Student: The target is a DUF4219 domain-containing protein from Austropuccinia psidii MF-1: MNNNDQSNGLQKIIPILTDNNYLEWKLRMIIFLKQRRLYQYCLKQCVPGDGETQTPAVEAKVVDANVEACGIITNFLDSRMFSALITSEEITQNSFLLWNKVNERFASSLFNSKA

The starting design is a 75-residue minibinder: SEEAERLSALARRLRGGEVTARELQYVVEVSEQVPISDEFTSRLFNADTGNEPGSQAFPMAVIRILAEAVEEAEQ

Modelled complex:
């Protein structure tokens, strides 16, 4: 089996994020992002040239990885959740910011469950 | 190790059909920190657990494989 076959099965293992399944969604998303070698971009802000020689190819690679990771994450948000999390275009191009926004959303919900 | 033993105990509780949010959060935290090999991810995506999103079988498989990975790394 090629990686393409597993990518086509992605929707079968990652649910759409809801208020009731955050941890199940998060576990599956972490595993998938690690499989794609993208999770590292969610953990810290990666700038062009970090640990590598600055070239246009290296810079494009980092930008593409962030956009790809954001695309994967947002693919499993419904429209209501997308609107709540994506408050600027910058967030869709920075997977570290997007990942933090998702985690903050659900941490705040726990503290404000009765509001 | 304490981490491997804790994961093994959790796997036994999951076979009993009970998982708390606190336990699932622990599994998430471990999965963020433990290196996960290509073999591990291939086993998960090719296993029956990938047929139904939200199934408890997926957390069970992750816990078992994480326990193995933690124990191996502690050698």
């Amino acid at each position: 089996m090629n990686n393409n076959d597993q990518s086509n099965g992605l929707q079968k293992i990652i649910p759409i994020l809801t208020d009731n399944n955050y941890l199940e969604w998060k576990l599956r998303m972490i595993i998938f992002l690690k499989q794609r070698r993208l999770y590292q971009y969610c953990l810290k802000q990666c700038v062009p040239g970090d640990g590598e020689t600055q070239t246009p190819a290296v810079e494009a690679k980092v930008v593409d990885a962030n956009v790809e990771a954001c695309g994967i994450i947002t693919n499993f948000l419904d429209s209501r959740m997308f609107s709540a999390l994506i408050t600027s275009e910058e967030i869709t191009q920075n997977s570290f910011l997007l990942w933090n926004k998702v985690n903050e959303r659900f941490a705040s919900s726990l503290f404000n469950s009765k509001a | 190790s304490e981490e491997a033993e804790r994961l093994s105990a959790l796997a036994r509780r999951l076979r009993g059909g009970e998982v708390t949010a606190r336990e699932l959060q622990y599994v998430v935290e471990v999965s963020e920190q433990v290196p996960i090999s290509d073999e591990f991810t291939s086993r998960l995506f090719n296993a029956d657990t990938g047929n139904e999103p939200g199934s408890q079988a997926f957390p069970m498989a992750v816990i078992r494989i994480l326990a193995e990975a933690v124990e191996e790394a502690e050698q």

How does it sit?

Tutor: All structures and binding effects here are predicted; none are measured. The binder's helix 2 lies along target L23, K26 and L27, with binder E32 forming a salt bridge to K26. Helix 3 reaches target I31, Q35 and R37, while helix 4 rests against target L27 and R28.

Student: Taking that as the incumbent, our best design so far, does E32→I weaken binding?

Tutor: Yes, predicted binding drops sharply. The glutamate pairs with target K26 and hydrogen-bonds to target Y39. Isoleucine's side chain can do neither, which may explain why this design cannot be placed reliably.

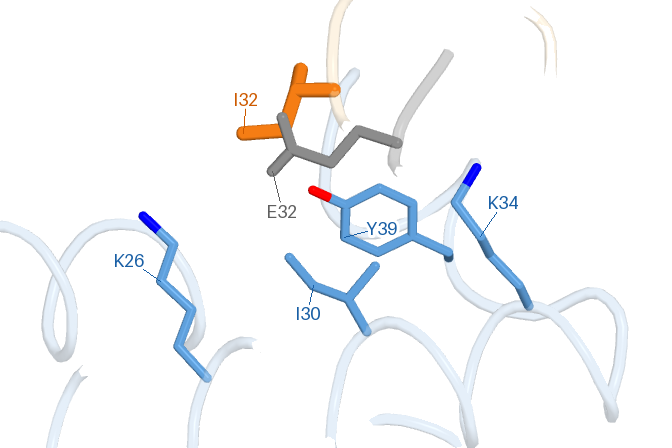
E32→I, with the old side chain gray, the new one orange, and target K26, I30, K34 and Y39 blue. Here and below, any dashes link polar atoms that lie close in one sampled model; the text follows the consensus of the predictions, so the two can differ.

Student: Suppose S31→D were introduced. What would happen?

Tutor: Binding is expected to weaken greatly. Serine has a backbone hydrogen bond with target K34, whereas the edited design finds no dependable fit. A charge may be unwelcome beside the target's hydrophobic L27, I30 and I31.

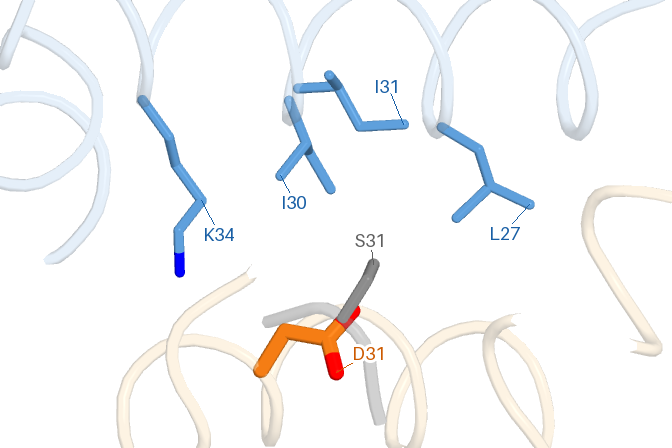
S31→D beside target L27, I30, I31 and K34.

Student: Identify the impact of E32→R/Q56→E/F58→L.

Tutor: Predicted binding strength decreases steeply, and the placement becomes uncertain. Binder Q56 only grazes target E24, but F58 covers target L27 and R28. Shrinking that ring could hurt, as could bringing a positive arginine toward target K26.

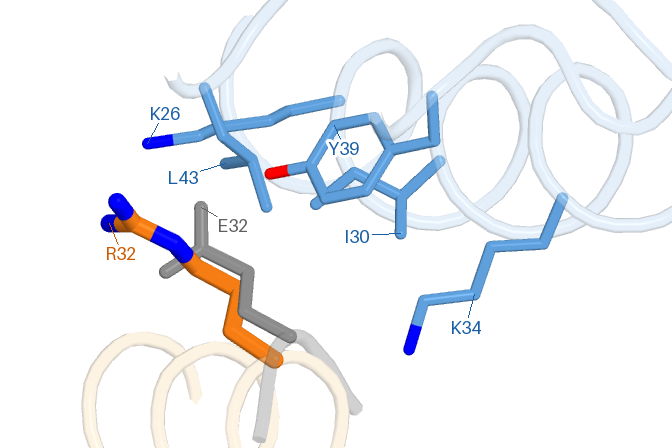
E32→R overlaid on the incumbent's pose, near target K26, I30, K34 and Y39.

Student: Does V28→L/F45→H/G50→S weaken binding?

Tutor: Yes, severely, in the prediction. Binder V28 touches target K26 and L27, F45 touches target Q6, and G50 has no lasting partner. No trustworthy complex emerges to show which edit is responsible.

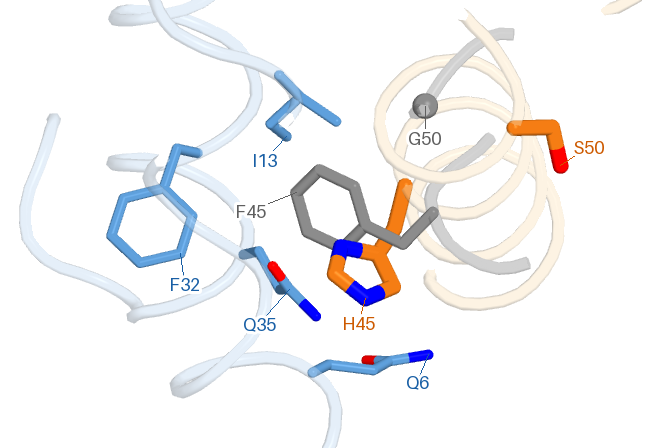
F45→H/G50→S overlaid on the incumbent's pose, near target Q6, I13, F32 and Q35.

Student: Suppose we introduce A21→L/V27→F/V28→W.

Tutor: Modelled binding becomes much weaker, with no settled arrangement. Binder A21 skims target L23, and both valines meet target L27. All three edits add bulk, which may hold helix 2 away from the target.

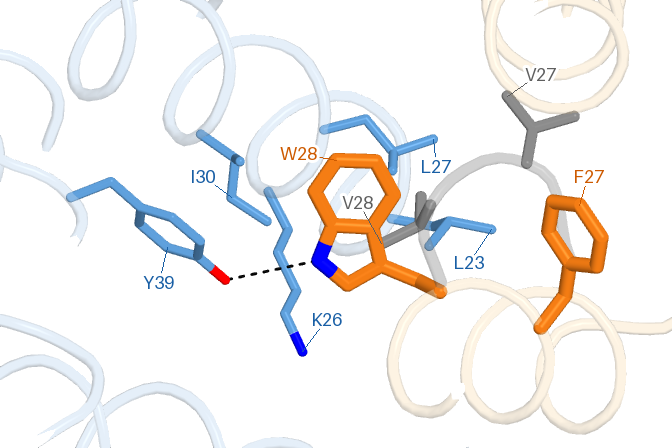
V27→F/V28→W near target L23, K26, L27, I30 and Y39.

Student: What is the impact of E23→D/T49→L?

Tutor: Predicted binding strength increases, making this the incumbent. Neither position holds a steady target contact before or after, so the effect seems indirect. Elsewhere, binder R22 now meets target F111, while binder Q25 touches target L110 and hydrogen-bonds to F111's backbone. Neither edit can be credited alone.

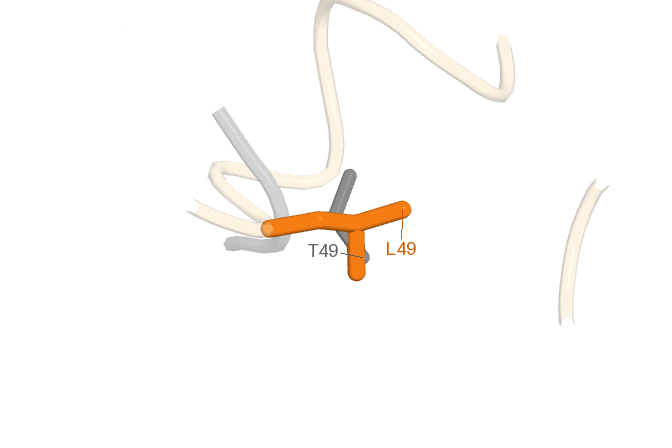
T49→L, with no target residue near enough to draw.

Student: Does L24→H/N51→Q weaken that new incumbent's binding?

Tutor: Yes, the predicted loss is large. Histidine keeps leucine's contacts with target L23 and E24. Binder N51, however, lies along target K12 to P15 and hydrogen-bonds to the backbone of target Q11 and I14; glutamine trades this for a backbone hydrogen bond with target R28. Binder D48 gains a salt bridge to R28, but helix 2 loses contacts with target F111. The losses plausibly outweigh the gains.

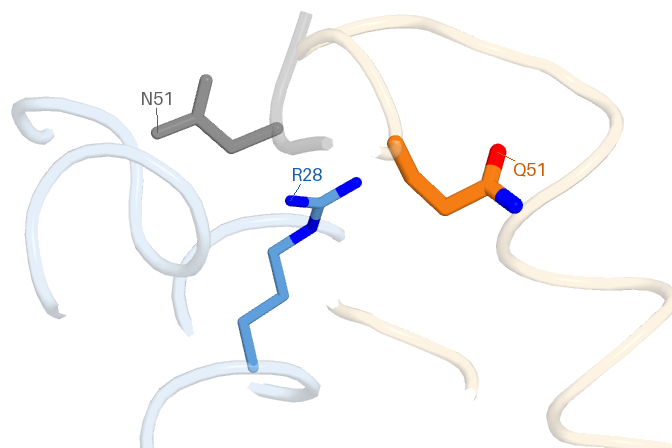
N51→Q beside target R28, with the earlier binder overlaid on the new pose.

Student: What would happen with A21→I/Q25→I?

Tutor: Expected binding falls a long way, leaving no reliable pose. Both original residues touch target F111, and Q25 also meets target L23 and L110. Isoleucine lacks glutamine's amide, so losing the hydrogen bond to F111's backbone may contribute.

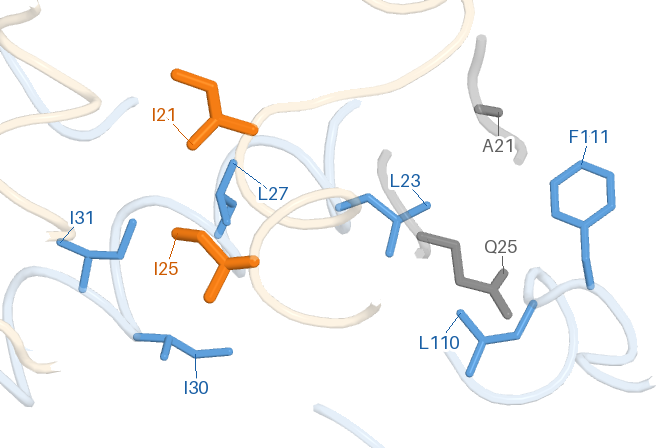
A21→I/Q25→I overlaid on the incumbent's pose, near target L23, L27, L110 and F111.

Student: Identify the impact of E32→D.

Tutor: Computed binding strength decreases. Aspartate keeps the hydrogen bonds with target K34 and Y39 but loses the salt bridge to target K26 and the contact with I30. Helix 2 also sheds contacts with target L110 and F111. The charge is unchanged, so reach appears to matter.

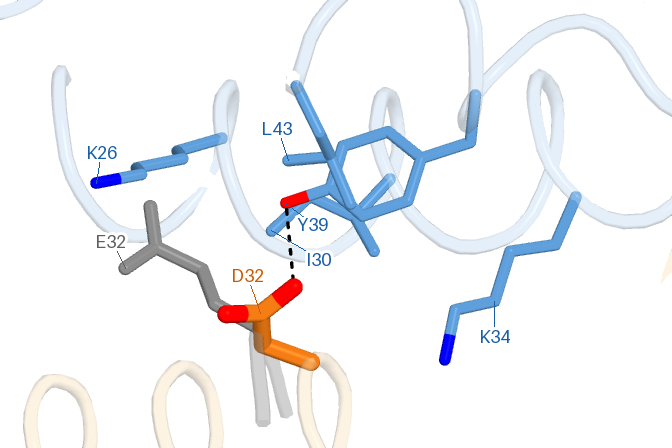
E32→D among target K26, I30, K34 and Y39.

Student: Does D48→A weaken binding?

Tutor: No, it strengthens predicted binding and joins the incumbent. Aspartate has no steady partner, whereas alanine makes a backbone hydrogen bond with target R28. Binder N51 gains one too, L49 reaches target I13, and T41 reaches target K34. Some contacts go, including the backbone bonds from binder E32 to target K34 and from G50 to R28. A small, neutral side chain may let this region settle differently.

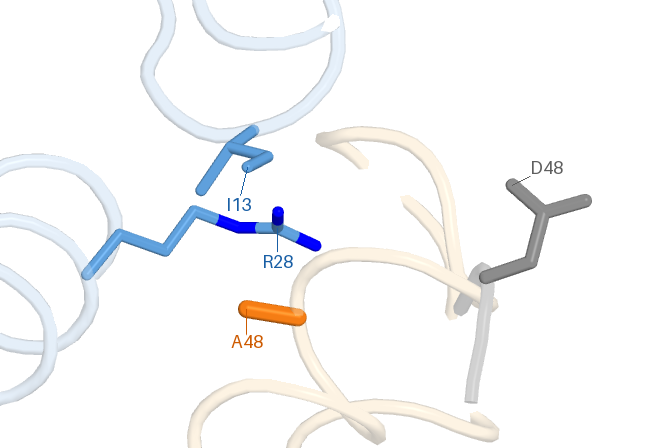
D48→A near target I13 and R28, with the earlier binder overlaid on the new pose.

Student: Suppose L24→I/S31→D were added.

Tutor: Binding is predicted to weaken greatly. Aspartate keeps the backbone bond with target K34 and even adds a salt bridge to it. But isoleucine holds only target L23, dropping E24, and helix 2 loses contacts with target F111. A new salt bridge need not improve the whole interface.

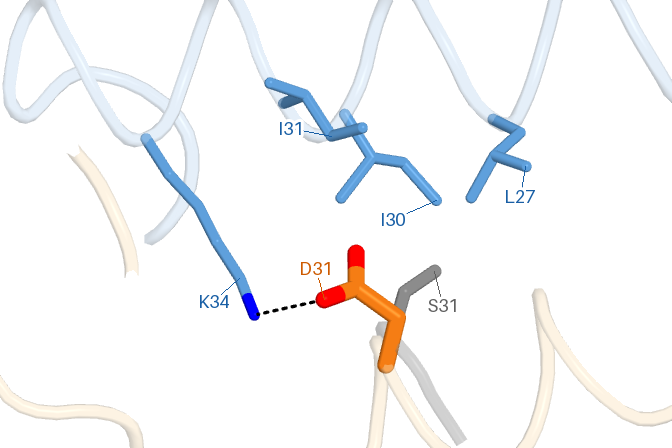
S31→D with target L27, I30, I31 and K34.

Student: How does L44→M/F58→W affect binding strength?

Tutor: It decreases in the prediction. Methionine touches target I31 as leucine does. Tryptophan keeps target L27 and R28 but exchanges I31 for E24. Binder A48 loses its bond with R28, and V62 its contact with L27. The larger ring may displace its neighbours, though the edits aren't separated.

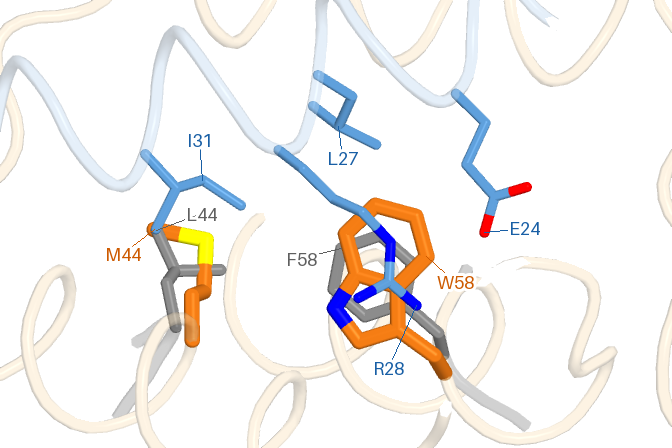
L44→M/F58→W near target E24, L27, R28 and I31.

Student: Does R22→K/E32→Y weaken binding?

Tutor: Yes, modelled binding is far poorer, with no convincing placement. Binder R22 normally leans on target F111, and E32 pairs with target K26. Tyrosine removes that negative charge, a plausible cause, although the lysine may also contribute.

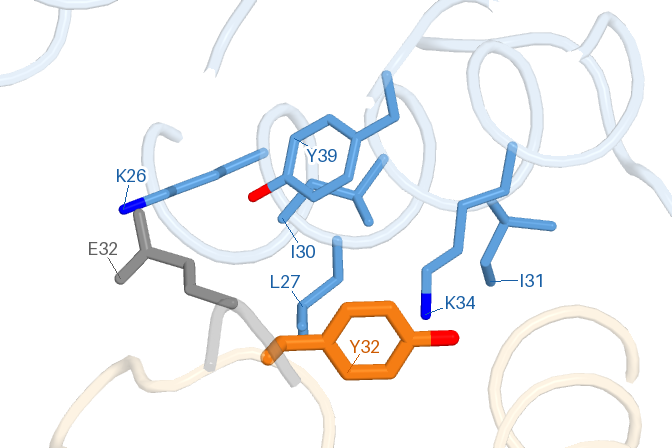
E32→Y near target K26, I30, K34 and Y39.

Student: Suppose Q25→A/V34→N/F45→S were introduced.

Tutor: Binding would be expected to weaken. Alanine retains target L23 but gives up L110 and F111, and binder A21 and R22 lose F111 too. Asparagine preserves valine's backbone bond with target K34. Serine hydrogen-bonds to target Q35 but abandons phenylalanine's contacts with target I13 and F32. Uncovering either hydrophobic patch could explain the decline.

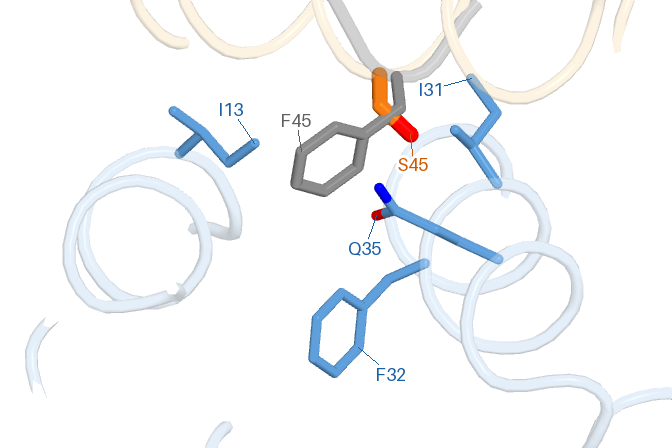
F45→S near target I13, I31, F32 and Q35.

Student: Identify the impact of A21→Q/S31→I/P53→V.

Tutor: Predicted binding strength increases, and all three edits enter the incumbent. Glutamine keeps alanine's contact with target F111, and valine keeps proline's with target P15 and R28, though not K12. Isoleucine exchanges serine's backbone bond with target K34 for contacts with target L27, I30 and I31. Meanwhile binder V28 loses target L23, and E32 loses target I30. Isoleucine's hydrophobic fit is an attractive explanation, but no design isolates it.

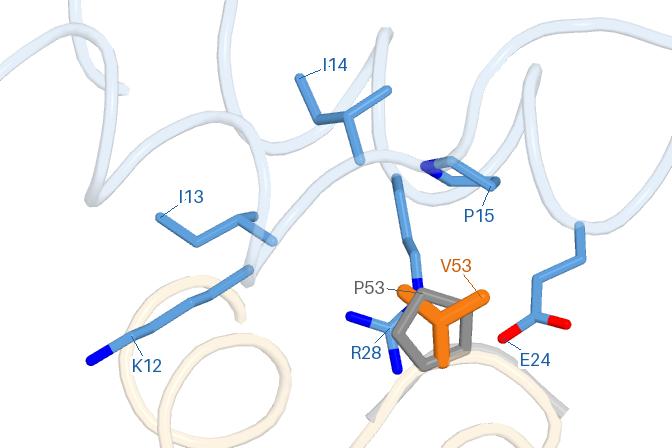
P53→V near target K12, P15, E24 and R28.

Student: Does E52→K weaken binding?

Tutor: No, predicted binding looks about the same, and the incumbent stays. Both residues bond with target R28 through the backbone, which may be why reversing the charge matters little.

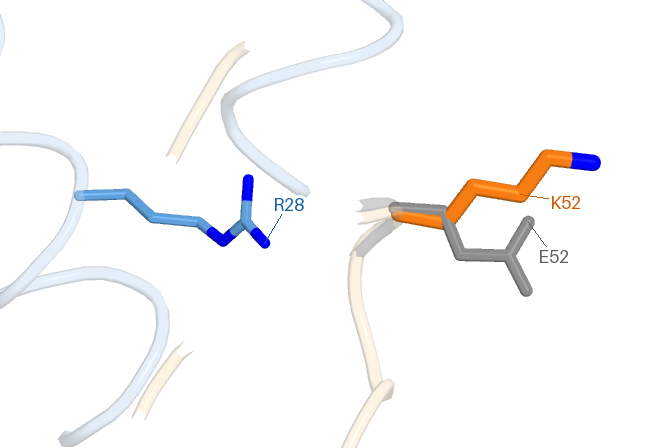
E52→K beside target R28.

Student: What would happen with R22→Y/E32→L/E52→D?

Tutor: Computed binding weakens drastically, and the pose is unresolved. The original residues engage target F111, K26 and R28, respectively. Leucine cannot form the K26 salt bridge, which fits the other E32 results, but its companions may share the blame.

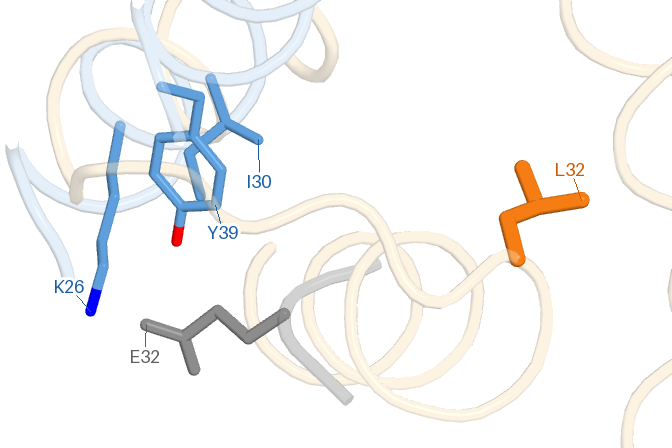
E32→L overlaid on the incumbent's pose, near target K26, I30 and Y39.

Student: Which design is best overall?

Tutor: The incumbent carrying A21→Q/E23→D/S31→I/D48→A/T49→L/P53→V: SEEAERLSALARRLRGGEVTQRDLQYVVEVIEQVPISDEFTSRLFNAALGNEVGSQAFPMAVIRILAEAVEEAEQ

It is predicted to bind far better than the start, with a confidently modelled interface.

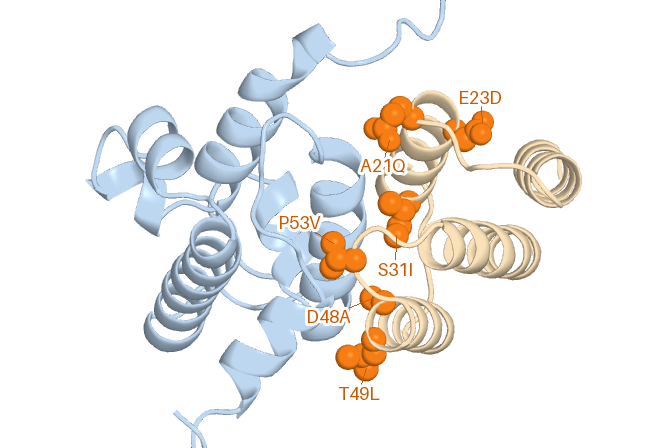
The final complex, with the target pale blue, the binder pale orange and the changed side chains as orange spheres.

Student: So what does this target want from a binder?

Tutor: The predictions favor a hydrophobic centre over target L23, L27, I30 and I31, supplied by binder L24, V27, V28, I31, L44, F58 and V62. Binder F45 and L49 extend that cover to target I13.

Around it, they favor glutamate at binder position 32, long enough to reach target K26, and glutamine at 25 to bond with target F111's backbone, flanked by binder Q21 and R22. Binder D38 pairs with target R37, though no edit tests it. Alanine suits binder position 48, which joins N51 and E52 in backbone bonds with target R28.

They disfavor replacing or shortening binder E32 and putting aspartate at 31. Less certainly, since those edits come in groups, they also disfavor enlarging binder V27 and V28, replacing L24, N51 or F58, and removing Q25's amide or F45's ring.